# Designing a minibinder for the bleomycin resistance protein

Our target is the bacterial bleomycin resistance protein.

Target sequence: MERIGLGHAVPVLRVRDADAAARFYVDHLGFARDWEHRFAPELPLYLQVVRGDCTLHLSEHEGDGTPHAAVWIAVDDVHALHADLHARGVDATVDEDAPGGATLTVEDPDGNQLRFCRPA

Starting binder: MSRREREDRALQDESFAELRELVQEFMAGMSPAKSKEELLREFDGFVRRLGRVARRVRGNPAVGEPVATMAMQGAMLIRKMIDEQAARAAQ

Modelled complex:
Amino acid sequence: MERIGLGHAVPVLRVRDADAAARFYVDHLGFARDWEHRFAPELPLYLQVVRGDCTLHLSEHEGDGTPHAAVWIAVDDVHALHADLHARGVDATVDEDAPGGATLTVEDPDGNQLRFCRPA
Amino acid sequence: MSRREREDRALQDESFAELRELVQEFMAGMSPAKSKEELLREFDGFVRRLGRVARRVRGNPAVGEPVATMAMQGAMLIRKMIDEQAARAAQ
């Protein structure tokens, strides 16, 4: 009870095809595909992707996540990330006028939004 | 990849295979003739078996979380199947 610390959250994103989603995160967003599981060939795939300190789960399971989720992701340099993602084929722009500061929003194939912004 | 990382991955793979087998065994035993009450009784034992796999590796920082995650997903998946089977039987 003295100090109850919470660790980093791991967002669970709903996807229709986790293999296809993982290719997007790896090829376009520079994540690495980590571990995955599927209980049988006809059952949903669940996988983890990581980049730096950012960990995401991509789930085909009904009941995991909400379609079209939004995730806020801290990044030290939004413009450097923009340049990196542009080199990987991502056609997104930095919103310099976002209320919380310069923000780069990327949408995955399933409509989930990744909102990259420098922490305050 | 370091020797420790290879050992952790092997332990994770073994644990995942065990969890997969438990889920597949439960699915194979889901007879349409079983009542929801009967399936939920079997489900309690199944969840305990999943938990034993997860507890065995809980002390390993690299393996504990992935295995606990898969164990929880297995329980949720099977519970959903039980509920769906019971719903179809009531129609």

Every structure here is a model, and every verdict on binding is a computed prediction, not a measurement.

## Histidine in place of Gln12, alanine in place of Val23

We begin in the binder's first helix, with histidine in place of Gln12 and alanine in place of Val23. This mutant underperforms our reference, the starting design, by a wide margin in silico. Gln12 only grazes the target's Trp35, while Val23 packs against its Phe39; after the replacements, the model cannot place the binder reliably. Shrinking valine may remove useful packing, but we cannot separate that from the histidine's effect.

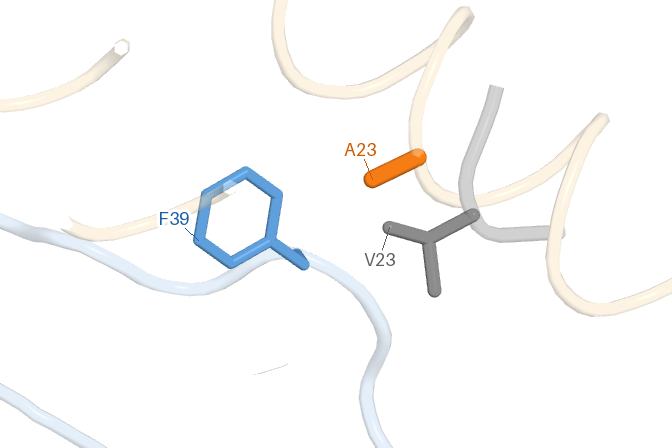
Alanine in place of Val23 near Phe39, with the old side chain gray, the new one orange and the target's residues blue. Dashes in these pictures mark polar contacts in a single prediction; the text counts only contacts that most of the models share.

## Glycine in place of Gln12

With glycine in place of Gln12, the binder greatly underperforms in silico. Both residues merely brush the target's Trp35, though the binder's Thr69 now loses that ring and its Arg9 reaches it. These shifts hardly explain so large a drop. Perhaps glycine's flexible backbone loosens the helix.

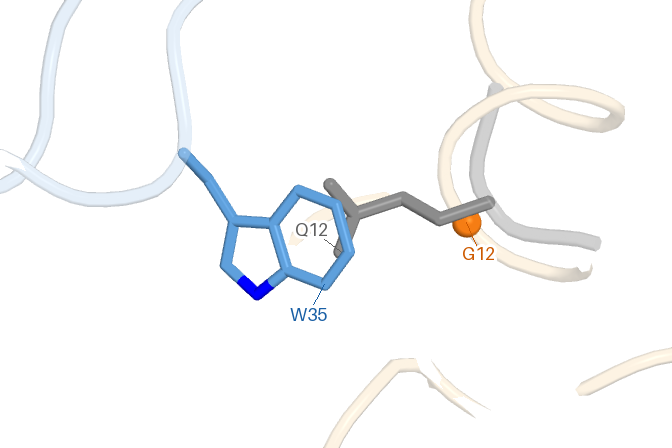
Glycine in place of Gln12, beside the target's Trp35.

## Tryptophan in place of Val23, isoleucine in place of Met81

Next come tryptophan in place of Val23 and, in the third helix, isoleucine in place of Met81. In silico, the pair underperforms badly. Tryptophan keeps the target's Phe39 and reaches Leu43, while isoleucine loses methionine's faint touch on Leu43. Meanwhile, the binder's Phe16 leaves Trp35, its Met27 leaves Leu43, and its Gln24 loses a hydrogen bond to the Phe39 backbone. The bulky ring may push the helix out of position, although either replacement could contribute.

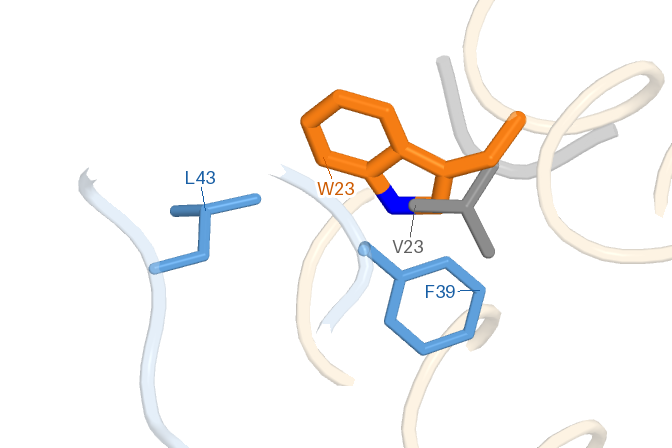
Tryptophan in place of Val23, with the target's Phe39 and Leu43.

## Asparagine in place of Phe16

Asparagine in place of Phe16 gives a mutant that severely underperforms in silico. Phenylalanine packs from the first helix against Trp35 and His37 on a target strand, and without it no dependable binding arrangement emerges. A small polar amide probably cannot supply the broad, nonpolar surface that suits those rings.

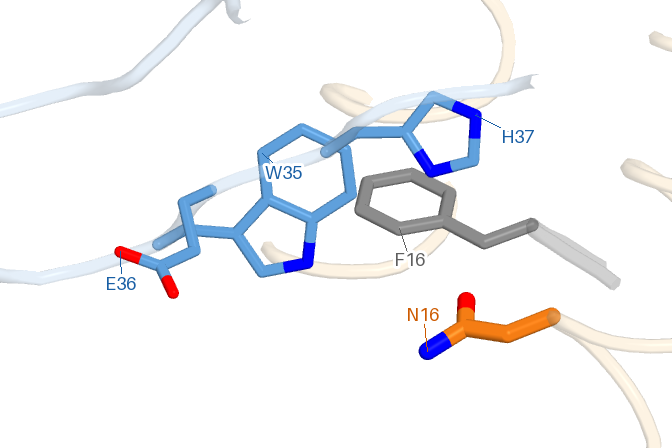
Asparagine in place of Phe16, with the target's Trp35, Glu36 and His37.

## Lysine in place of Arg9

Near the start of the first helix, lysine in place of Arg9 leaves the binder about level with the reference in silico. Arginine just skims the target's Asp34 and Trp35, and lysine makes no persistent contact. There seems to be little to lose here, so we keep the starting design.

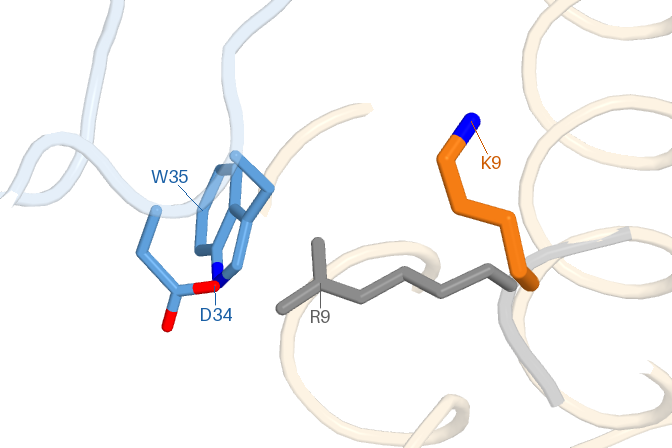
Lysine in place of Arg9, near the target's Asp34 and Trp35.

## Phenylalanine in place of Leu19, tyrosine in place of Gln73

Now we put phenylalanine in place of Leu19 and tyrosine in place of Gln73. The mutant outperforms in silico and becomes our reference. In the first helix, Phe19 packs on the target's Phe39, which leucine hardly reached. In the third, Tyr73 keeps glutamine's packing on Tyr46 and hydrogen bond to Asp64. It gives up His37, but packs on Phe39, His61 and Asp64 and hydrogen-bonds to Ser59.

Elsewhere, the binder's Gln24, Met27 and Met70 gain the target's Ala40, Glu42 and Trp35, respectively. The binder's Thr69 loses Trp35, and its Lys80 loses a salt bridge to Glu62. Fuller packing around Phe39 plausibly outweighs these losses, but the credit belongs to the pair.

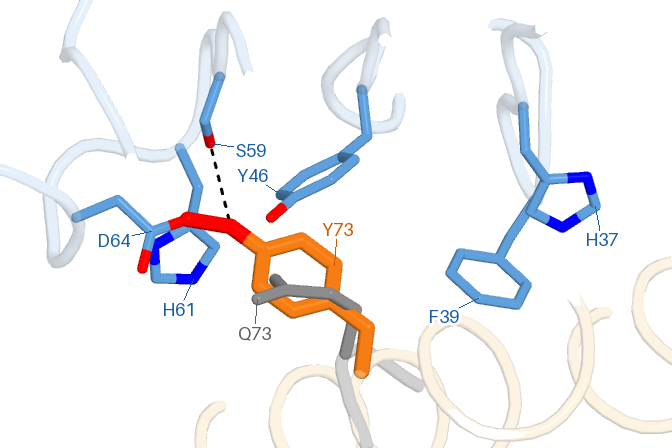
Tyrosine in place of Gln73, among the target's His37, Phe39, Tyr46, Ser59, His61 and Asp64.

## Serine in place of Arg20

Serine in place of Arg20, in the first helix, performs much like the reference in silico. Arginine packs on the target's His37 and Phe39. Serine still touches Phe39, and hydrogen-bonds to its backbone and to His37. The binder's Phe16 backbone also bonds to His37 and its Thr69 regains Trp35, while its Tyr73 loses the bond to Asp64. The gains and losses appear to cancel, and arginine stays.

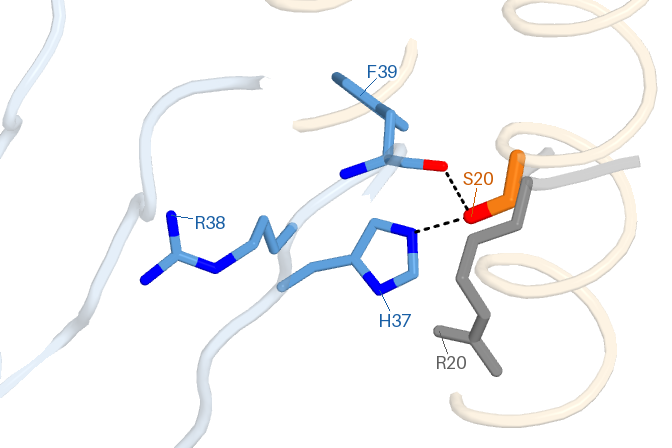
Serine in place of Arg20, with the target's His37, Arg38 and Phe39.

## Leucine in place of Thr69

In the third helix, leucine in place of Thr69 outperforms in silico, so we carry it forward in a new reference. Threonine scarcely reaches the target's Tyr46 and His57, whereas leucine packs on Tyr46. The binder's Arg20 also picks up the target's Arg38. A longer, nonpolar side chain probably covers the tyrosine ring better, and leucine is generally more comfortable in a helix.

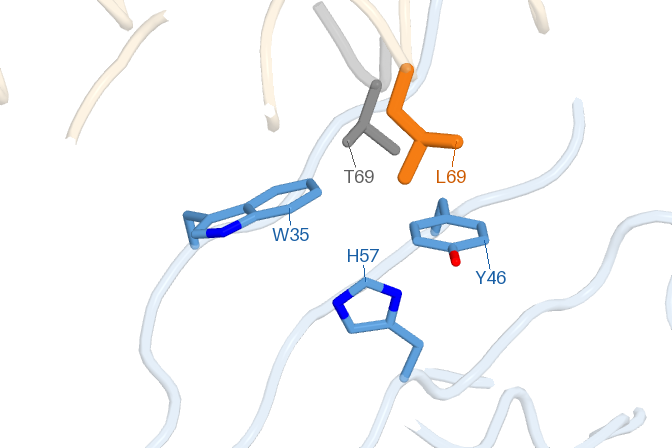
Leucine in place of Thr69, with the target's Trp35, Tyr46 and His57.

## Tryptophan in place of Met70

One position along, with tryptophan in place of Met70, we see the binder underperform drastically in silico. Methionine nestles among the target's Trp35, His37, Phe39 and Tyr46, and the mutant yields no trustworthy complex. A flexible chain can bend between those rings, where a large, rigid indole probably has no room.

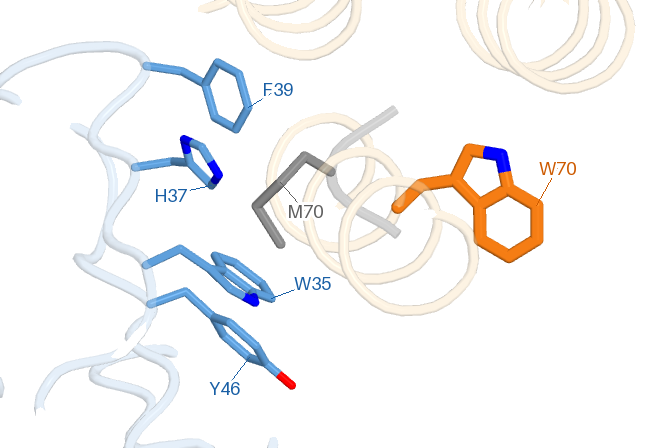
Tryptophan in place of Met70, amid the target's Trp35, His37, Phe39 and Tyr46.

## Threonine in place of Tyr73, phenylalanine in place of Leu77

Threonine in place of Tyr73 comes with phenylalanine in place of Leu77, a helical turn away. Together they underperform in silico. Threonine holds the target's Phe39 and His61 but loses Tyr46 and Asp64. Phenylalanine keeps Pro44, trading Phe39 and His61 for Leu43, which the binder's Met81 no longer touches. Thinner coverage of the aromatic patch may matter, though neither replacement can be singled out.

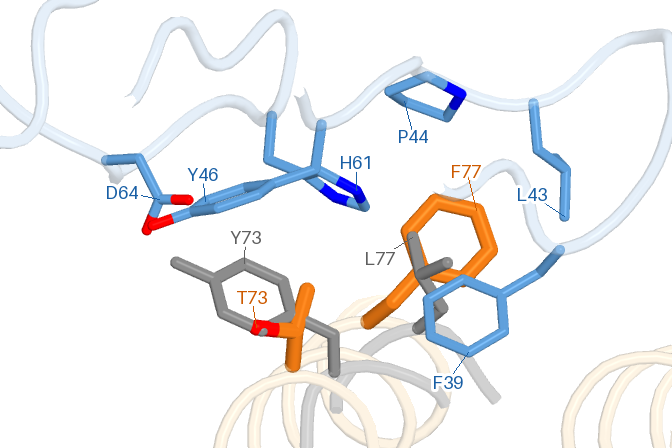
Threonine in place of Tyr73 and phenylalanine in place of Leu77, with the target's Phe39, Leu43, Pro44, Tyr46, His61 and Asp64.

## Glutamate in place of Arg20

Back in the first helix, glutamate in place of Arg20 underperforms in silico. Here arginine packs on the target's Arg38 and Phe39, and glutamate on His37 and Phe39, so the contacts explain little. Since neutral serine is tolerated, positive charge seems dispensable. An added negative charge may be the trouble, on a target surface rich in acidic residues.

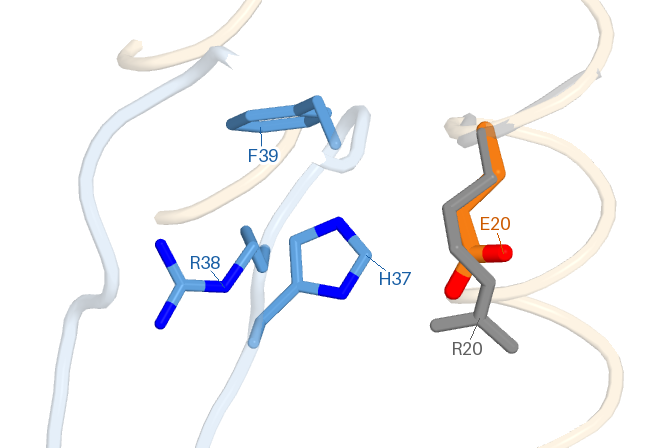
Glutamate in place of Arg20, with the target's His37, Arg38 and Phe39.

## Proline in place of Met70

The mutant with proline in place of Met70 underperforms by a long way in silico. Methionine's contacts with the target's Trp35, His37, Phe39 and Tyr46 give way to a complex the model cannot settle. Proline is short and lacks the backbone hydrogen that a helix needs, so it may spoil both packing and shape. Together with the tryptophan result, this suggests a site with exacting geometry.

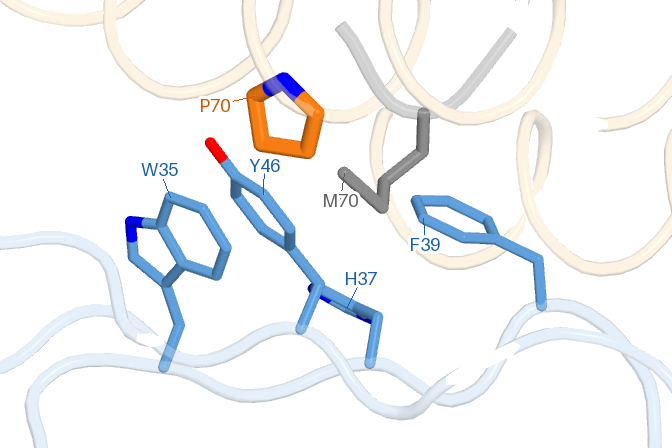
Proline in place of Met70, with the target's Trp35, His37, Phe39 and Tyr46.

## Histidine in place of Leu77

What about histidine in place of Leu77? In silico it makes no appreciable difference, and we retain leucine. The third helix gives up leucine's packing on the target's Phe39, Pro44 and His61; histidine rests on Leu43 instead, and the binder's Met81 loses that contact. Apparently this position can change partners at little cost.

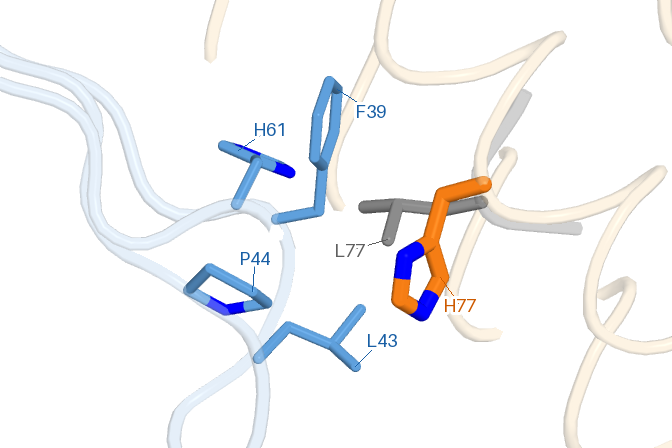
Histidine in place of Leu77, with the target's Phe39, Leu43, Pro44 and His61.

## Proline in place of Val23, glutamine in place of Gly74

Here we combine proline in place of Val23 with glutamine in place of Gly74, and the mutant heavily underperforms in silico. In the reference, valine packs on the target's Phe39 from the first helix, and glycine just meets it from the third. The mutant has no reliable placement. Proline could kink its helix, glutamine could crowd Phe39, or both could happen.

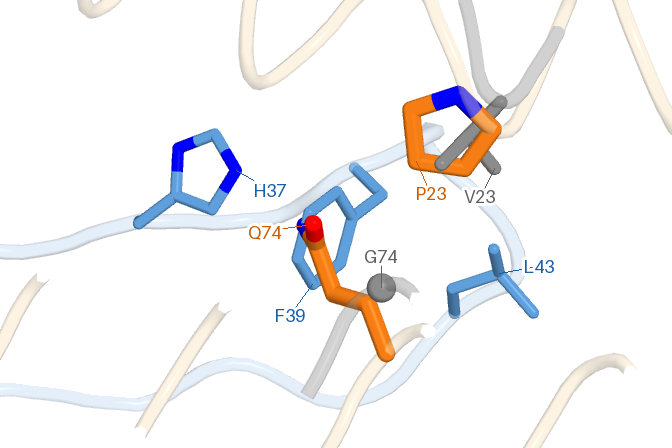
Proline in place of Val23 and glutamine in place of Gly74, overlaid on the earlier design's pose, with the target's His37, Phe39 and Leu43.

## Isoleucine in place of Tyr73

Isoleucine in place of Tyr73 is roughly on a par with the reference in silico, so tyrosine remains. Isoleucine keeps the target's Phe39 and His61 but loses Tyr46 and Asp64, including the hydrogen bond. The binder's Leu77 shifts from His61 to Leu43. Neither tyrosine's ring nor its hydroxyl seems essential, provided some nonpolar packing survives.

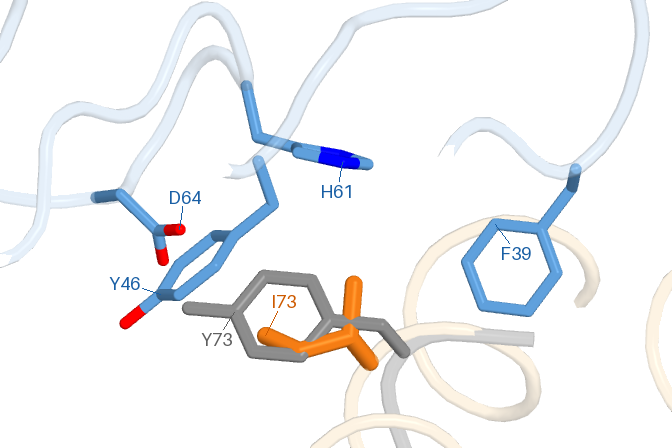
Isoleucine in place of Tyr73, with the target's Phe39, Tyr46, His61 and Asp64.

## Lysine in place of Tyr73

With lysine in place of Tyr73, the binder outperforms in silico, and we adopt it as the reference. Like tyrosine, lysine packs on the target's Phe39, Tyr46 and His61, but a salt bridge to Asp64 takes over from the hydrogen bond. Its hydrocarbon stem seems to do the job that isoleucine can also do, while its charged tip adds an attraction that neither neutral residue offers.

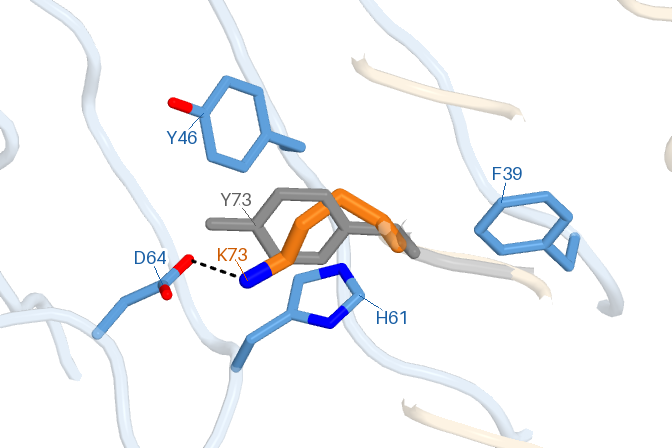
Lysine in place of Tyr73, with the target's Phe39, Tyr46, His61 and Asp64.

## Glutamate in place of Phe16

Glutamate in place of Phe16 sharply underperforms in silico. Phenylalanine packs on the target's Trp35 and His37, and the mutant finds no convincing way to sit on the target. Because uncharged asparagine also fares badly, losing the large nonpolar ring is a likelier common cause than charge alone.

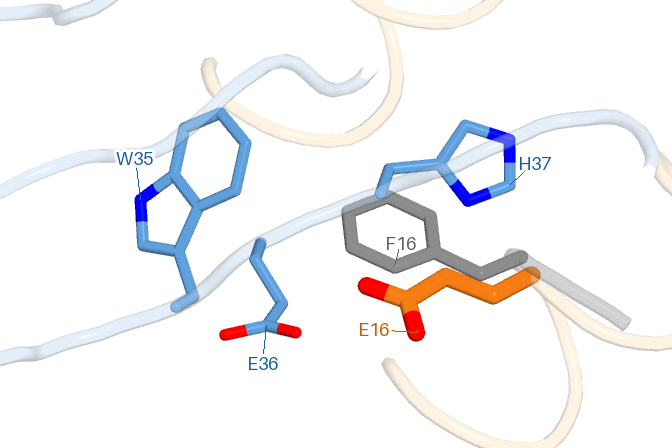
Glutamate in place of Phe16, overlaid on the earlier design's pose, with the target's Trp35, Glu36 and His37.

## Glutamine in place of Arg9

We see essentially no change in silico with glutamine in place of Arg9, and the reference stands. In this reference, arginine forms a salt bridge with the target's Asp34 and a hydrogen bond to its backbone. Glutamine holds no steady contact, while the binder's Leu69 gains Trp35. That gain may compensate, or a salt bridge at the edge of the interface may simply be worth little.

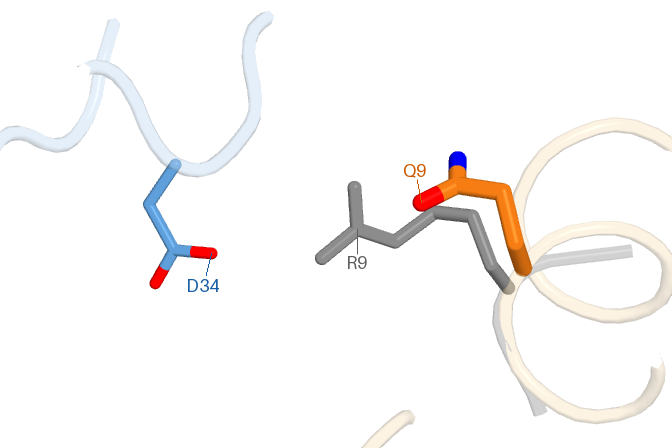
Glutamine in place of Arg9, near the target's Asp34.

## The resulting design

Our best design carries phenylalanine in place of Leu19, leucine in place of Thr69 and lysine in place of Gln73. It far outperforms the starting binder in silico, and its interface is predicted with confidence.

Final binder: MSRREREDRALQDESFAEFRELVQEFMAGMSPAKSKEELLREFDGFVRRLGRVARRVRGNPAVGEPVALMAMKGAMLIRKMIDEQAARAAQ

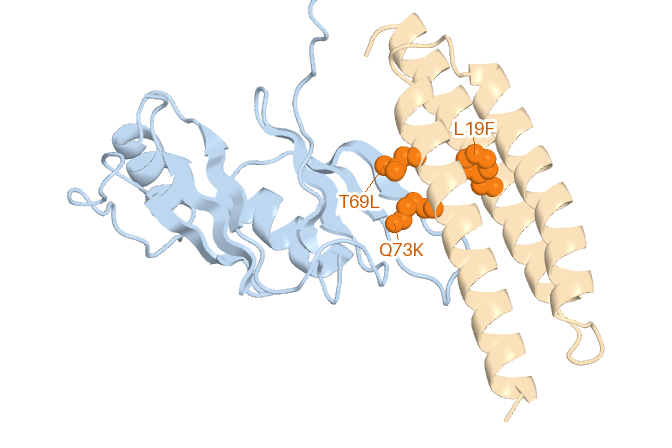
The whole final complex, with the target pale blue, the binder pale orange and the side chains that differ from the start as orange spheres.

## What this target wants from a binder

The predictions favor two intact helices packed against the target's Trp35, His37, Phe39 and Tyr46. On the binder, they favor a large nonpolar ring at position 16, flexible methionine at 70 and leucine at 69. Phe19 and Val23 pack on the target's Phe39, although neither is tested alone. Position 73 does best with lysine, which lies across the rings and pairs with the target's Asp64.

Binder positions 9 and 77 look more forgiving, and position 20 accepts serine as well as arginine. The predictions argue against small polar or acidic residues at 16, glutamate at 20, glycine at 12, and tryptophan or proline at 70. They also counsel caution at 23, where every replacement, always paired with another, fares far worse.